Scientist: The target is a rhodanese domain-containing protein from Halobacteriovorax: MKTILIMISLVLLQSCFAPSKAQNKLQIVKSMGESTAKQFPTVKHLSIEDFEKLEASKYVLVDVRSAPERRVSMLPNAISKSEFEENPSKYQNKTIVTYCTIGYRSSKYAIKLQDKGLKVFSLKESILGWAVREKPLYIEGKETRKVHIYSDAWNFLPEGYTGVYK

The starting binder is an antibody Fv: VH: EVQLQQSGADLVKPGASVKLSCTASGFTIKFRSIHWVKQRPEQGLEWIGRIIPFLGDTKYDPKFQGKATITTDTSSNTAYLQLSSLTSEDTAVYYCASGEFVDGPAIDYWGQGTSVTVSS VL: DIQMTQSPASLSASVGETVTITCRASGNGIYLVAWYQQKQGKSPQLLVYSNDYLADGVPSRFSGSGSGTQYSLKINSLQPEDFGSYYCQHHEDGLYTFGGGTKLEIK

Co-folded model of the target and the binder:
């Protein structure tokens, strides 16, 4: 007996309250983020909801993705990993929040920063979690709805957001 | 600790089939691209194809269409490569590999390789 | 399908020298090229991804560069442990392609 058959039957019973397409994509991105966080149990993972409760003056948001990815869009007020590393002492009184696409690279970087004694979180679900919640993204101070993707298999963006290769 | 553990060496006859396995530990394969790569003796790396398990999406280099079949069993966290109609040209080491996410820019987790020898 | 033409096929250099390996893509586009090192009898190891990003644990004497159709891996101040084969790689929409490789021998 497949668990899928049981889940399909339960969905039919819930047809009056079925989640939207946007809720299904959110659940997929949450599942991907959770799978990623489990790989890094020693990292402090910060939910997007808890990140939004932080005072802006008290954190630095570090995008650890490559330059081609960052050139498409970034979270608001994020700096690059290279900009952070040019003068880390500038941020010594701040909580460091790292992000990448879904949390892999940001977790690896968070481990390096934790090993140096820094207060750091990896943003759970990262830019995909941000985008799937329809939150604003920026490039050079201008709002955009474009997100870097590596293949058309990346179909997790909400309506109105566009995945681009470059 | 992330690890890809591959099945042991195989000696097979021409015309037969072989199925290689690759079991991941330290991560689930469900949300990754799992790749297979061929390397003949003293030759370079040849990408065979990849699967994205939760989508069931496969892609193959055209050279391996009809030769290779990539499958997974997510409950055992294992990927498979089946090679059919074996010839001496299929004698190689076969690597399984994965990146950090779906179709990412790099392949940074590699298994130890499985040697397949095709001889009459 | 995009082909990667890697040169040179083999290269000999002394410890302390700087070497450059190149990879040319067969078609137009913006590529995200990765570089791998493979030591004799071992699995490949990622060195560089997305053209110029060093993988974790890779010494800073390695660097990647390139744009358009031409990409390079540079190894400054060669060490004895840098002996081996090097491969470039790119992918487009889930189709991955390796270069032919460069065998680096230290004199």
């Amino acid at each position: 007996m497949k668990t899928i058959l049981i889940m399909i039957s339960l969905v039919l019973l819930q047809s009056c309250f079925a989640p939207s397409k946007a809720q299904n994509k959110l659940q997929i991105v949450k599942s991907m983020g959770e799978s990623t966080a489990k790989q890094f149990p020693t990292v402090k993972h910060l939910s997007i909801e808890d990140f939004e409760k932080l005072e802006a003056s008290k954190y630095v948001l570090v995008d650890v993705r490559s330059a081609p990815e960052r050139r498409v869009s970034m979270l608001p007020n994020a700096i690059s990993k290279s900009e952070f590393e040019e003068n880390p002492s500038k941020y010594q009184n701040k909580t460091i929040v790292t992000y990448c696409t879904i949390g892999y690279r940001s977790s690896k970087y968070a481990i390096k920063l934790q090993d140096k004694g820094l207060k750091v979180f990896s943003l759970k679900e990262s830019i995909l979690g941000w985008a799937v919640r329809e939150k604003p993204l920026y490039i050079e101070g201008k709002e955009t709805r474009k997100v870097h993707i590596y293949s058309d298999a990346w179909n997790f963006l909400p309506e109105g957001y566009t995945g681009v290769y470059k | 600790e992330v690890q890809l553990q591959q099945s042991g060496a195989d000696l097979v006859k021409p015309g037969a089939s072989v199925k290689l396995s690759c079991t991941a530990s330290g991560f689930t394969i469900k949300f990754r691209s799992i790749h297979w790569v061929k390397q003949r003796p003293e030759q370079g790396l040849e990408w065979i194809g990849r699967i994205i398990p939760f989508l069931g999406d496969t892609k193959y280099d055209p050279k391996f269409q009809g030769k290779a079949t990539i499958t997974t069993d997510t409950s055992s966290n294992t990927a498979y490569l089946q090679l059919s109609s074996l010839t001496s040209e299929d004698t190689a080491v076969y690597y399984c590999a994965s990146g950090e996410f779906v179709d990412g820019p790099a392949i940074d987790y590699w298994g130890q390789g499985t040697s397949v020898t095709v001889s009459s | 399908d995009i082909q990667m033409t890697q040169s040179p096929a083999s290269l000999s250099a002394s410890v302390g020298e700087t070497v450059t390996i190149t990879c040319r893509a067969s078609g137009n586009g913006i590529y995200l090229v990765a570089w791998y090192q493979q030591k004799q009898g071992k699995s490949p190891q990622l060195l560089v991804y997305s053209n110029d990003y060093l993988a974790d644990g890779v010494p800073s004497r390695f660097s990647g560069s390139g744009s358009g159709t031409q990409y390079s891996l540079k190894i400054n101040s060669l060490q004895p442990e840098d002996f081996g084969s090097y491969y470039c790689q790119h992918h487009e929409d889930g189709l991955y392609t390796f270069g032919g490789g460069t065998k680096l021998e230290i004199k």

Where does it sit?

Colleague: The structures and outcomes here are model predictions, plausible but untested by experiment. H: and L: mark the antibody's heavy and light chains, each numbered sequentially, and unprefixed residues are the target's. CDR-H1 lies along the helix bearing Met32 and Gln39, and CDR-H3 reaches Tyr104, Arg105, Tyr150 and Trp154. The light chain spans Ser66, Tyr150 and Lys166.

Scientist: What do H:Phe31Trp and L:Ser50Tyr do together?

Colleague: They are predicted to be very harmful. H:Phe31 in CDR-H1 rests against Ser31, Met32 and Ser35, while L:Ser50 in CDR-L2 grazes Ser66 and Tyr150. Both replacements are bulkier and may crowd the site, but the design has no reliable placement to inspect.

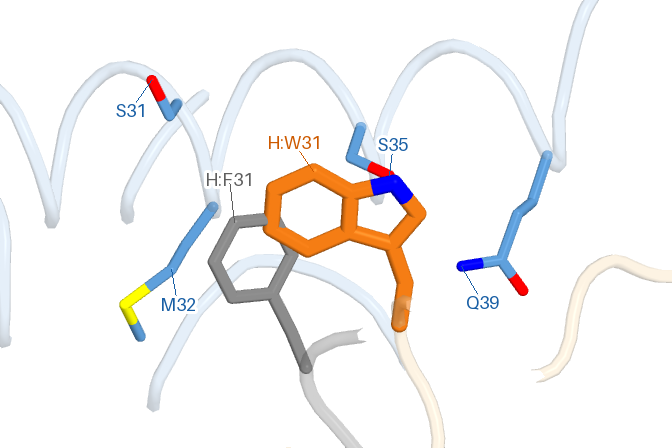
H:Phe31Trp near Ser31, Met32 and Ser35, with the old side chain gray, the new one orange and target residues blue. Dashes in these pictures mark polar contacts in a single prediction; the description keeps to bonds found in a majority of the models.

Scientist: And H:Thr28Ala with L:Tyr49Asp?

Colleague: Predicted binding is weaker. H:Thr28 in CDR-H1 only brushes Ser35, but the framework residue L:Tyr49 lies against Arg105. Neither replacement holds a contact. Aspartate could attract arginine, yet it may be too short to stand in for the ring.

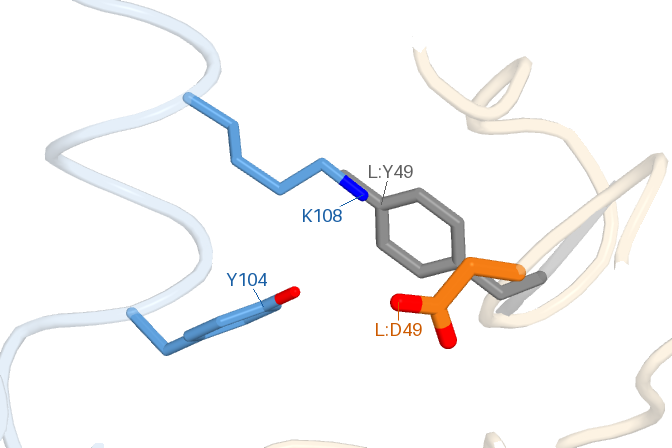
L:Tyr49Asp with Tyr104 and Lys108, the old binder overlaid on the new pose.

Scientist: What about H:Tyr109Glu with L:Tyr53Asn?

Colleague: That is a poorer predicted binder. The CDR-H3 edit gives up a faint touch on Gln39. In CDR-L2, L:Tyr53 covers Arg65 and Ser66 and hydrogen-bonds to the Arg65 backbone, whereas asparagine just skims Ser66. That looks like the larger loss, though the edits aren't separated.

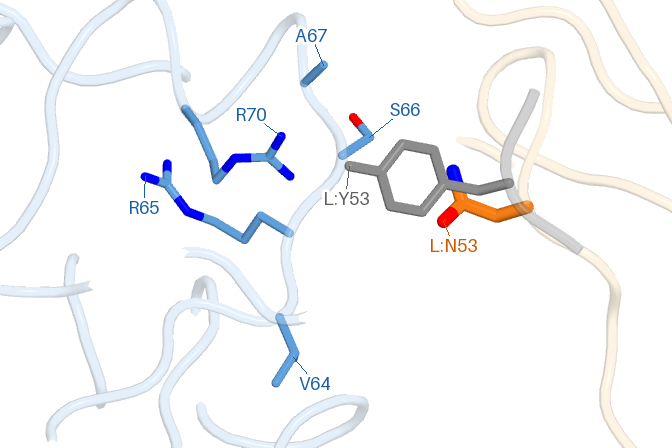
L:Tyr53Asn near Arg65 and Ser66.

Scientist: How about L:Leu32Val with L:Tyr53Arg?

Colleague: Predicted binding is much weaker. L:Leu32 in CDR-L1 meets Pro68 and Tyr150. Valine has less reach, and arginine replaces a ring with a positive charge near Arg65. Either could matter, but the model cannot place this design with confidence.

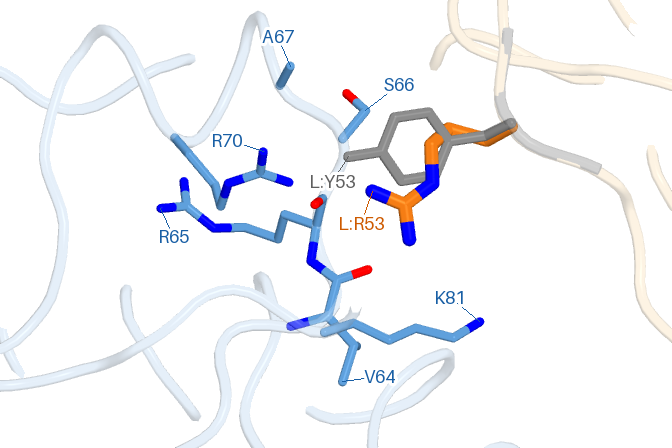
L:Tyr53Arg near Arg65, Ser66 and Lys81, the variant overlaid on the earlier design's pose.

Scientist: And H:Gly26Leu with L:Tyr53His?

Colleague: The pair is predicted to be very harmful, and its position is again uncertain. Leucine adds bulk and restricts the CDR-H1 backbone where glycine grazes Gln39. Histidine offers a smaller, more polar ring than tyrosine. Either might be responsible.

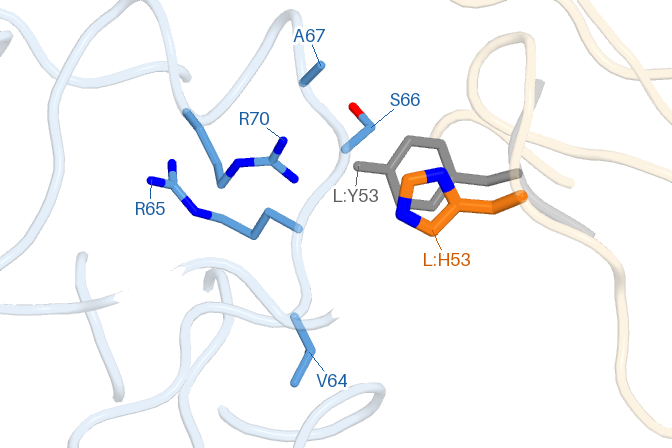
L:Tyr53His near Arg65 and Ser66.

Scientist: What does L:Leu32Ile do alone?

Colleague: It is predicted to be helpful, and becomes the running best. Isoleucine keeps Tyr150 and releases Pro68 as the antibody shifts. In CDR-H2, H:Ile52 gains Trp154, H:Phe54 gains Met32 and H:Leu55 gains Phe156. Meanwhile H:Phe101 leaves Tyr150, and H:Val102 loses its packing and backbone hydrogen bond with Trp154. The benefit probably comes from this reseating on hydrophobic surface.

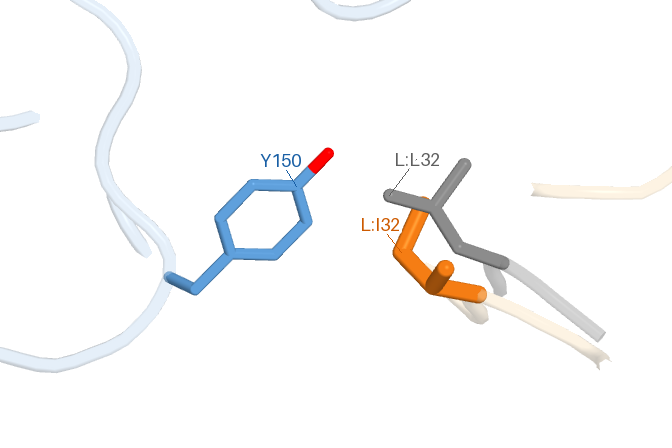
L:Leu32Ile beside Tyr150, the old binder overlaid on the new pose.

Scientist: From there, H:Arg32Lys with H:Val102Leu?

Colleague: The result is a far poorer predicted binder. In the shifted pose, H:Arg32 in CDR-H1 only brushes Gln39 and Tyr104, and H:Val102 in CDR-H3 sits against Thr101 and Ile102. Both edits are conservative, and with no dependable pose the drop is unexplained.

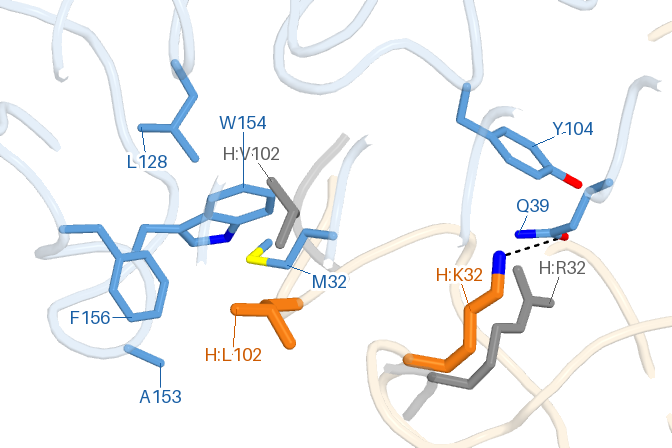
H:Val102Leu and H:Arg32Lys with Met32, Gln39, Tyr104 and Trp154.

Scientist: What about L:Tyr53Trp with L:Glu92Tyr?

Colleague: Predicted binding is stronger, so both edits join the running best. Tryptophan keeps the hydrogen bond that tyrosine now makes to the Val64 backbone, and trades Lys81 for contact with Val64 and Arg105. In CDR-L3, tyrosine lies against Lys166, where glutamate had no lasting partner. Broad rings suit the long stems of arginine and lysine, so either edit could contribute. H:Glu100 also gains a hydrogen bond to Gln39, while H:Phe31 and H:Phe54 lose some packing.

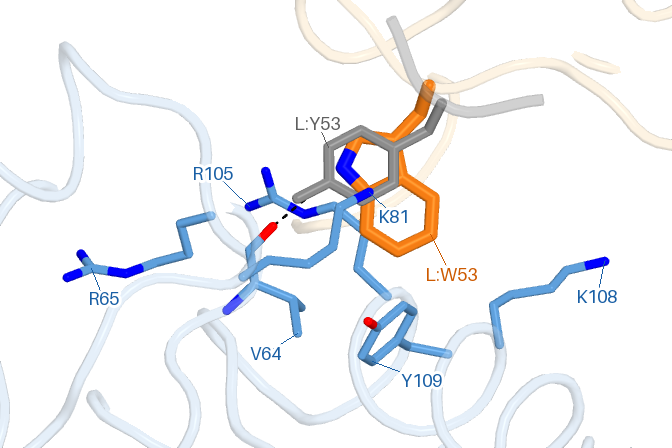
L:Tyr53Trp with Val64, Lys81 and Arg105.

Scientist: And H:Arg32Lys with H:Phe101Leu?

Colleague: This is a better predicted binder, and the new running best. Lysine hydrogen-bonds to Gln39, where arginine no longer holds any contact. Leucine in CDR-H3 keeps phenylalanine's partners, Met32 and Trp154, so that patch apparently needs no ring. H:Phe31 also regains Ser31. Neither edit can take sole credit.

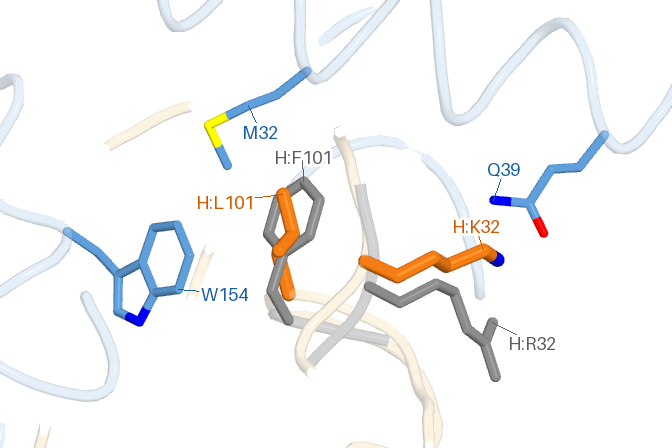
H:Phe101Leu and H:Arg32Lys with Met32, Gln39 and Trp154.

Scientist: What about H:Val102Leu by itself?

Colleague: It is predicted to be harmless, with no clear gain, so valine stays. Leucine keeps Thr101, Ile102, Tyr150 and Trp154 and adds Met32, but H:Asp103 loses its backbone hydrogen bond to Tyr150, which may offset that. Both edits from the earlier H:32 and H:102 pairing are thus tolerated in other settings.

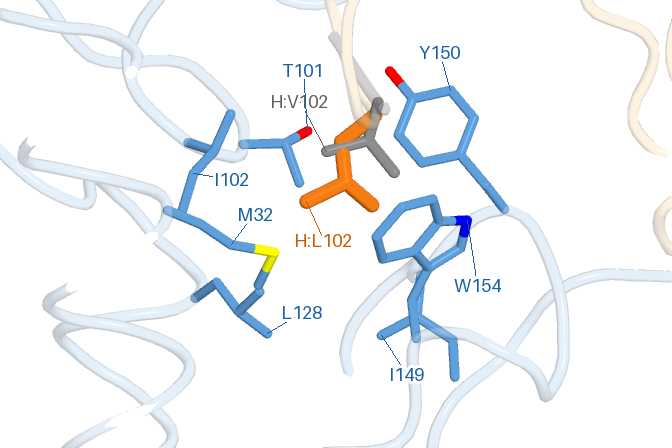
H:Val102Leu among Met32, Thr101, Ile102, Tyr150 and Trp154.

Scientist: And L:Asn51Ile?

Colleague: Predicted binding is about the same, and the edit is not kept. This CDR-L2 position goes from skimming Ser66 to resting against Pro68. Isoleucine suits proline's nonpolar ring, but the contact may be too peripheral to matter.

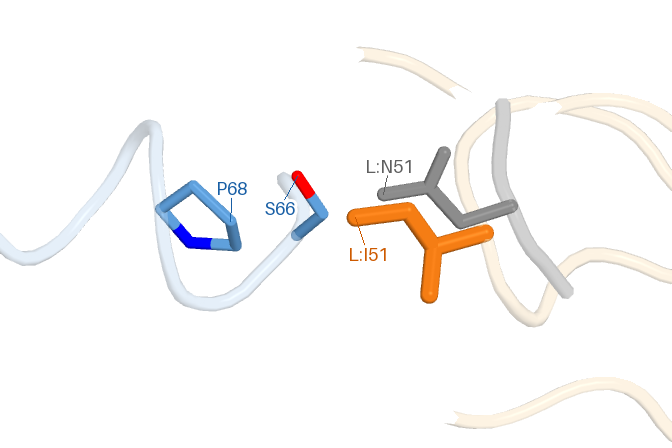
L:Asn51Ile near Ser66 and Pro68.

Scientist: How about H:Phe54Ile with H:Gly104Arg?

Colleague: Together they make a much poorer predicted binder. H:Phe54 covers Ile28 and Met32, while isoleucine merely grazes Ser31. Arginine in CDR-H3 turns glycine's faint touch on Tyr104 into packing and a hydrogen bond, but H:Pro105 moves from Tyr104 to Tyr150. Lost hydrophobic cover or a disturbed loop could outweigh the new contacts.

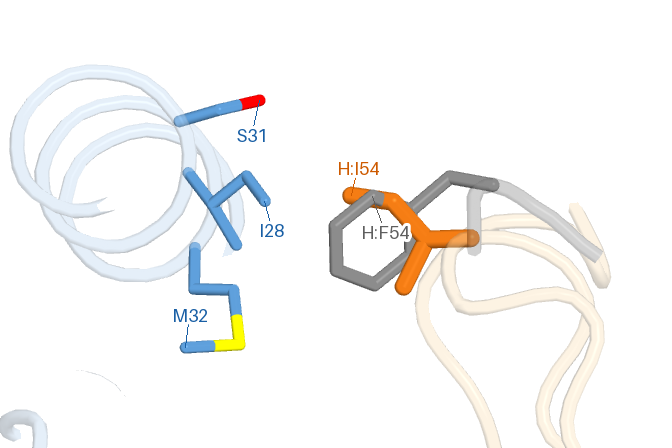
H:Phe54Ile near Ile28, Ser31 and Met32.

Scientist: And H:Asp57Met with L:Asp93Leu?

Colleague: Predicted binding is essentially unchanged, so neither is carried forward. Methionine in CDR-H2 makes firmer contact with Ala153, while H:Leu55 loses Trp154. In CDR-L3, leucine meets Tyr165 and Lys166 just as aspartate does, suggesting that the charge is dispensable there.

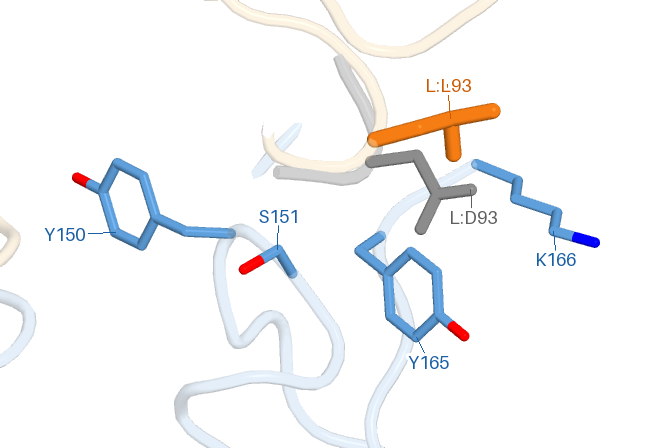
L:Asp93Leu near Tyr165 and Lys166.

Scientist: What does L:Ser50Tyr do on its own?

Colleague: It is predicted to be very harmful. Tyrosine keeps serine's current contact with Arg105 and adds packing and a hydrogen bond with Tyr150. However, H:Asp103 loses contact with Cys100 and Thr101, including a hydrogen bond to the Thr101 backbone. The larger ring probably unseats CDR-H3 from that loop. This edit may also have hurt the first design.

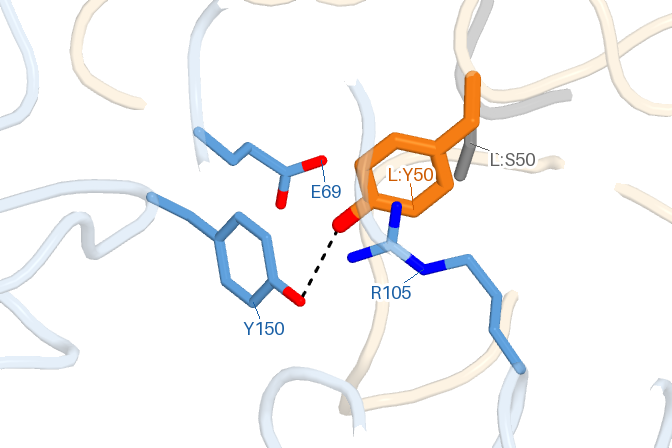
L:Ser50Tyr with Glu69, Arg105 and Tyr150.

Scientist: And H:Glu100Asp with L:His91Tyr?

Colleague: Predicted binding is far weaker. The shorter acid in CDR-H3 keeps Tyr104 but loses the hydrogen bond to Gln39. In CDR-L3, tyrosine lies against Tyr150 as histidine does and bonds to its backbone, while H:Asp103 loses its own bond to Tyr150. Lost reach and a displaced partner are both plausible causes.

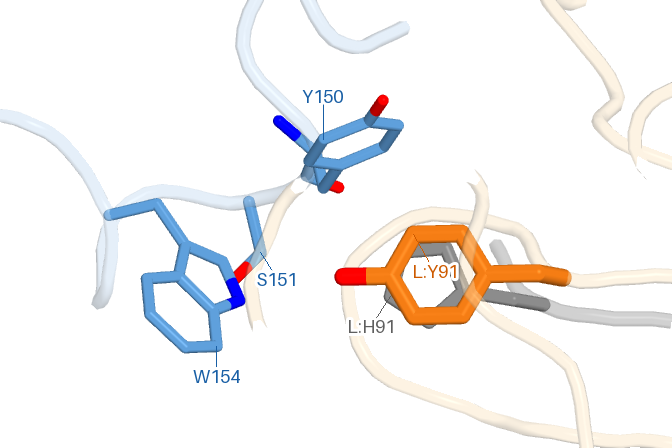
L:His91Tyr near Tyr150, Ser151 and Trp154.

Scientist: Which design is best overall?

Colleague: The one carrying L:Leu32Ile, L:Tyr53Trp, L:Glu92Tyr, H:Arg32Lys and H:Phe101Leu. It is a far better predicted binder than the start, with a confidently modelled interface: VH: EVQLQQSGADLVKPGASVKLSCTASGFTIKFKSIHWVKQRPEQGLEWIGRIIPFLGDTKYDPKFQGKATITTDTSSNTAYLQLSSLTSEDTAVYYCASGELVDGPAIDYWGQGTSVTVSS VL: DIQMTQSPASLSASVGETVTITCRASGNGIYIVAWYQQKQGKSPQLLVYSNDWLADGVPSRFSGSGSGTQYSLKINSLQPEDFGSYYCQHHYDGLYTFGGGTKLEIK

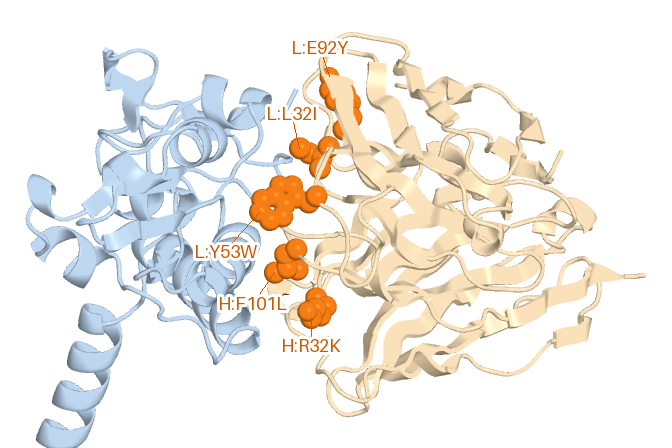
The whole final complex, with the target pale blue, the binder pale orange and side chains that differ from the start as orange spheres.

Scientist: So what does this target want from a binder?

Colleague: The predictions favor an acid at H:103, where aspartate hydrogen-bonds to the backbone from Thr101 to Tyr104 and forms a salt bridge with Arg105. They favor hydrophobic cover for Ile28, Met32, Trp154 and Phe156, supplied by H:Ile52, H:Phe54, H:Leu55 and H:Leu101, with valine or leucine at H:102. Gln39 is served by long polar side chains, H:Lys32 and H:Glu100.

On the light chain, they favor isoleucine at L:32 against Tyr150, a small residue at L:50, and large rings at L:49, L:53 and L:92, facing Tyr104, Arg105 and Lys166 respectively. Several of these preferences rest on paired edits and are less certain.

Extra hydrophobic contact at L:51, H:57 or L:93 brings no clear predicted gain. Above all, the predictions argue against bulk that loosens H:Asp103, even when the new side chain makes a hydrogen bond of its own.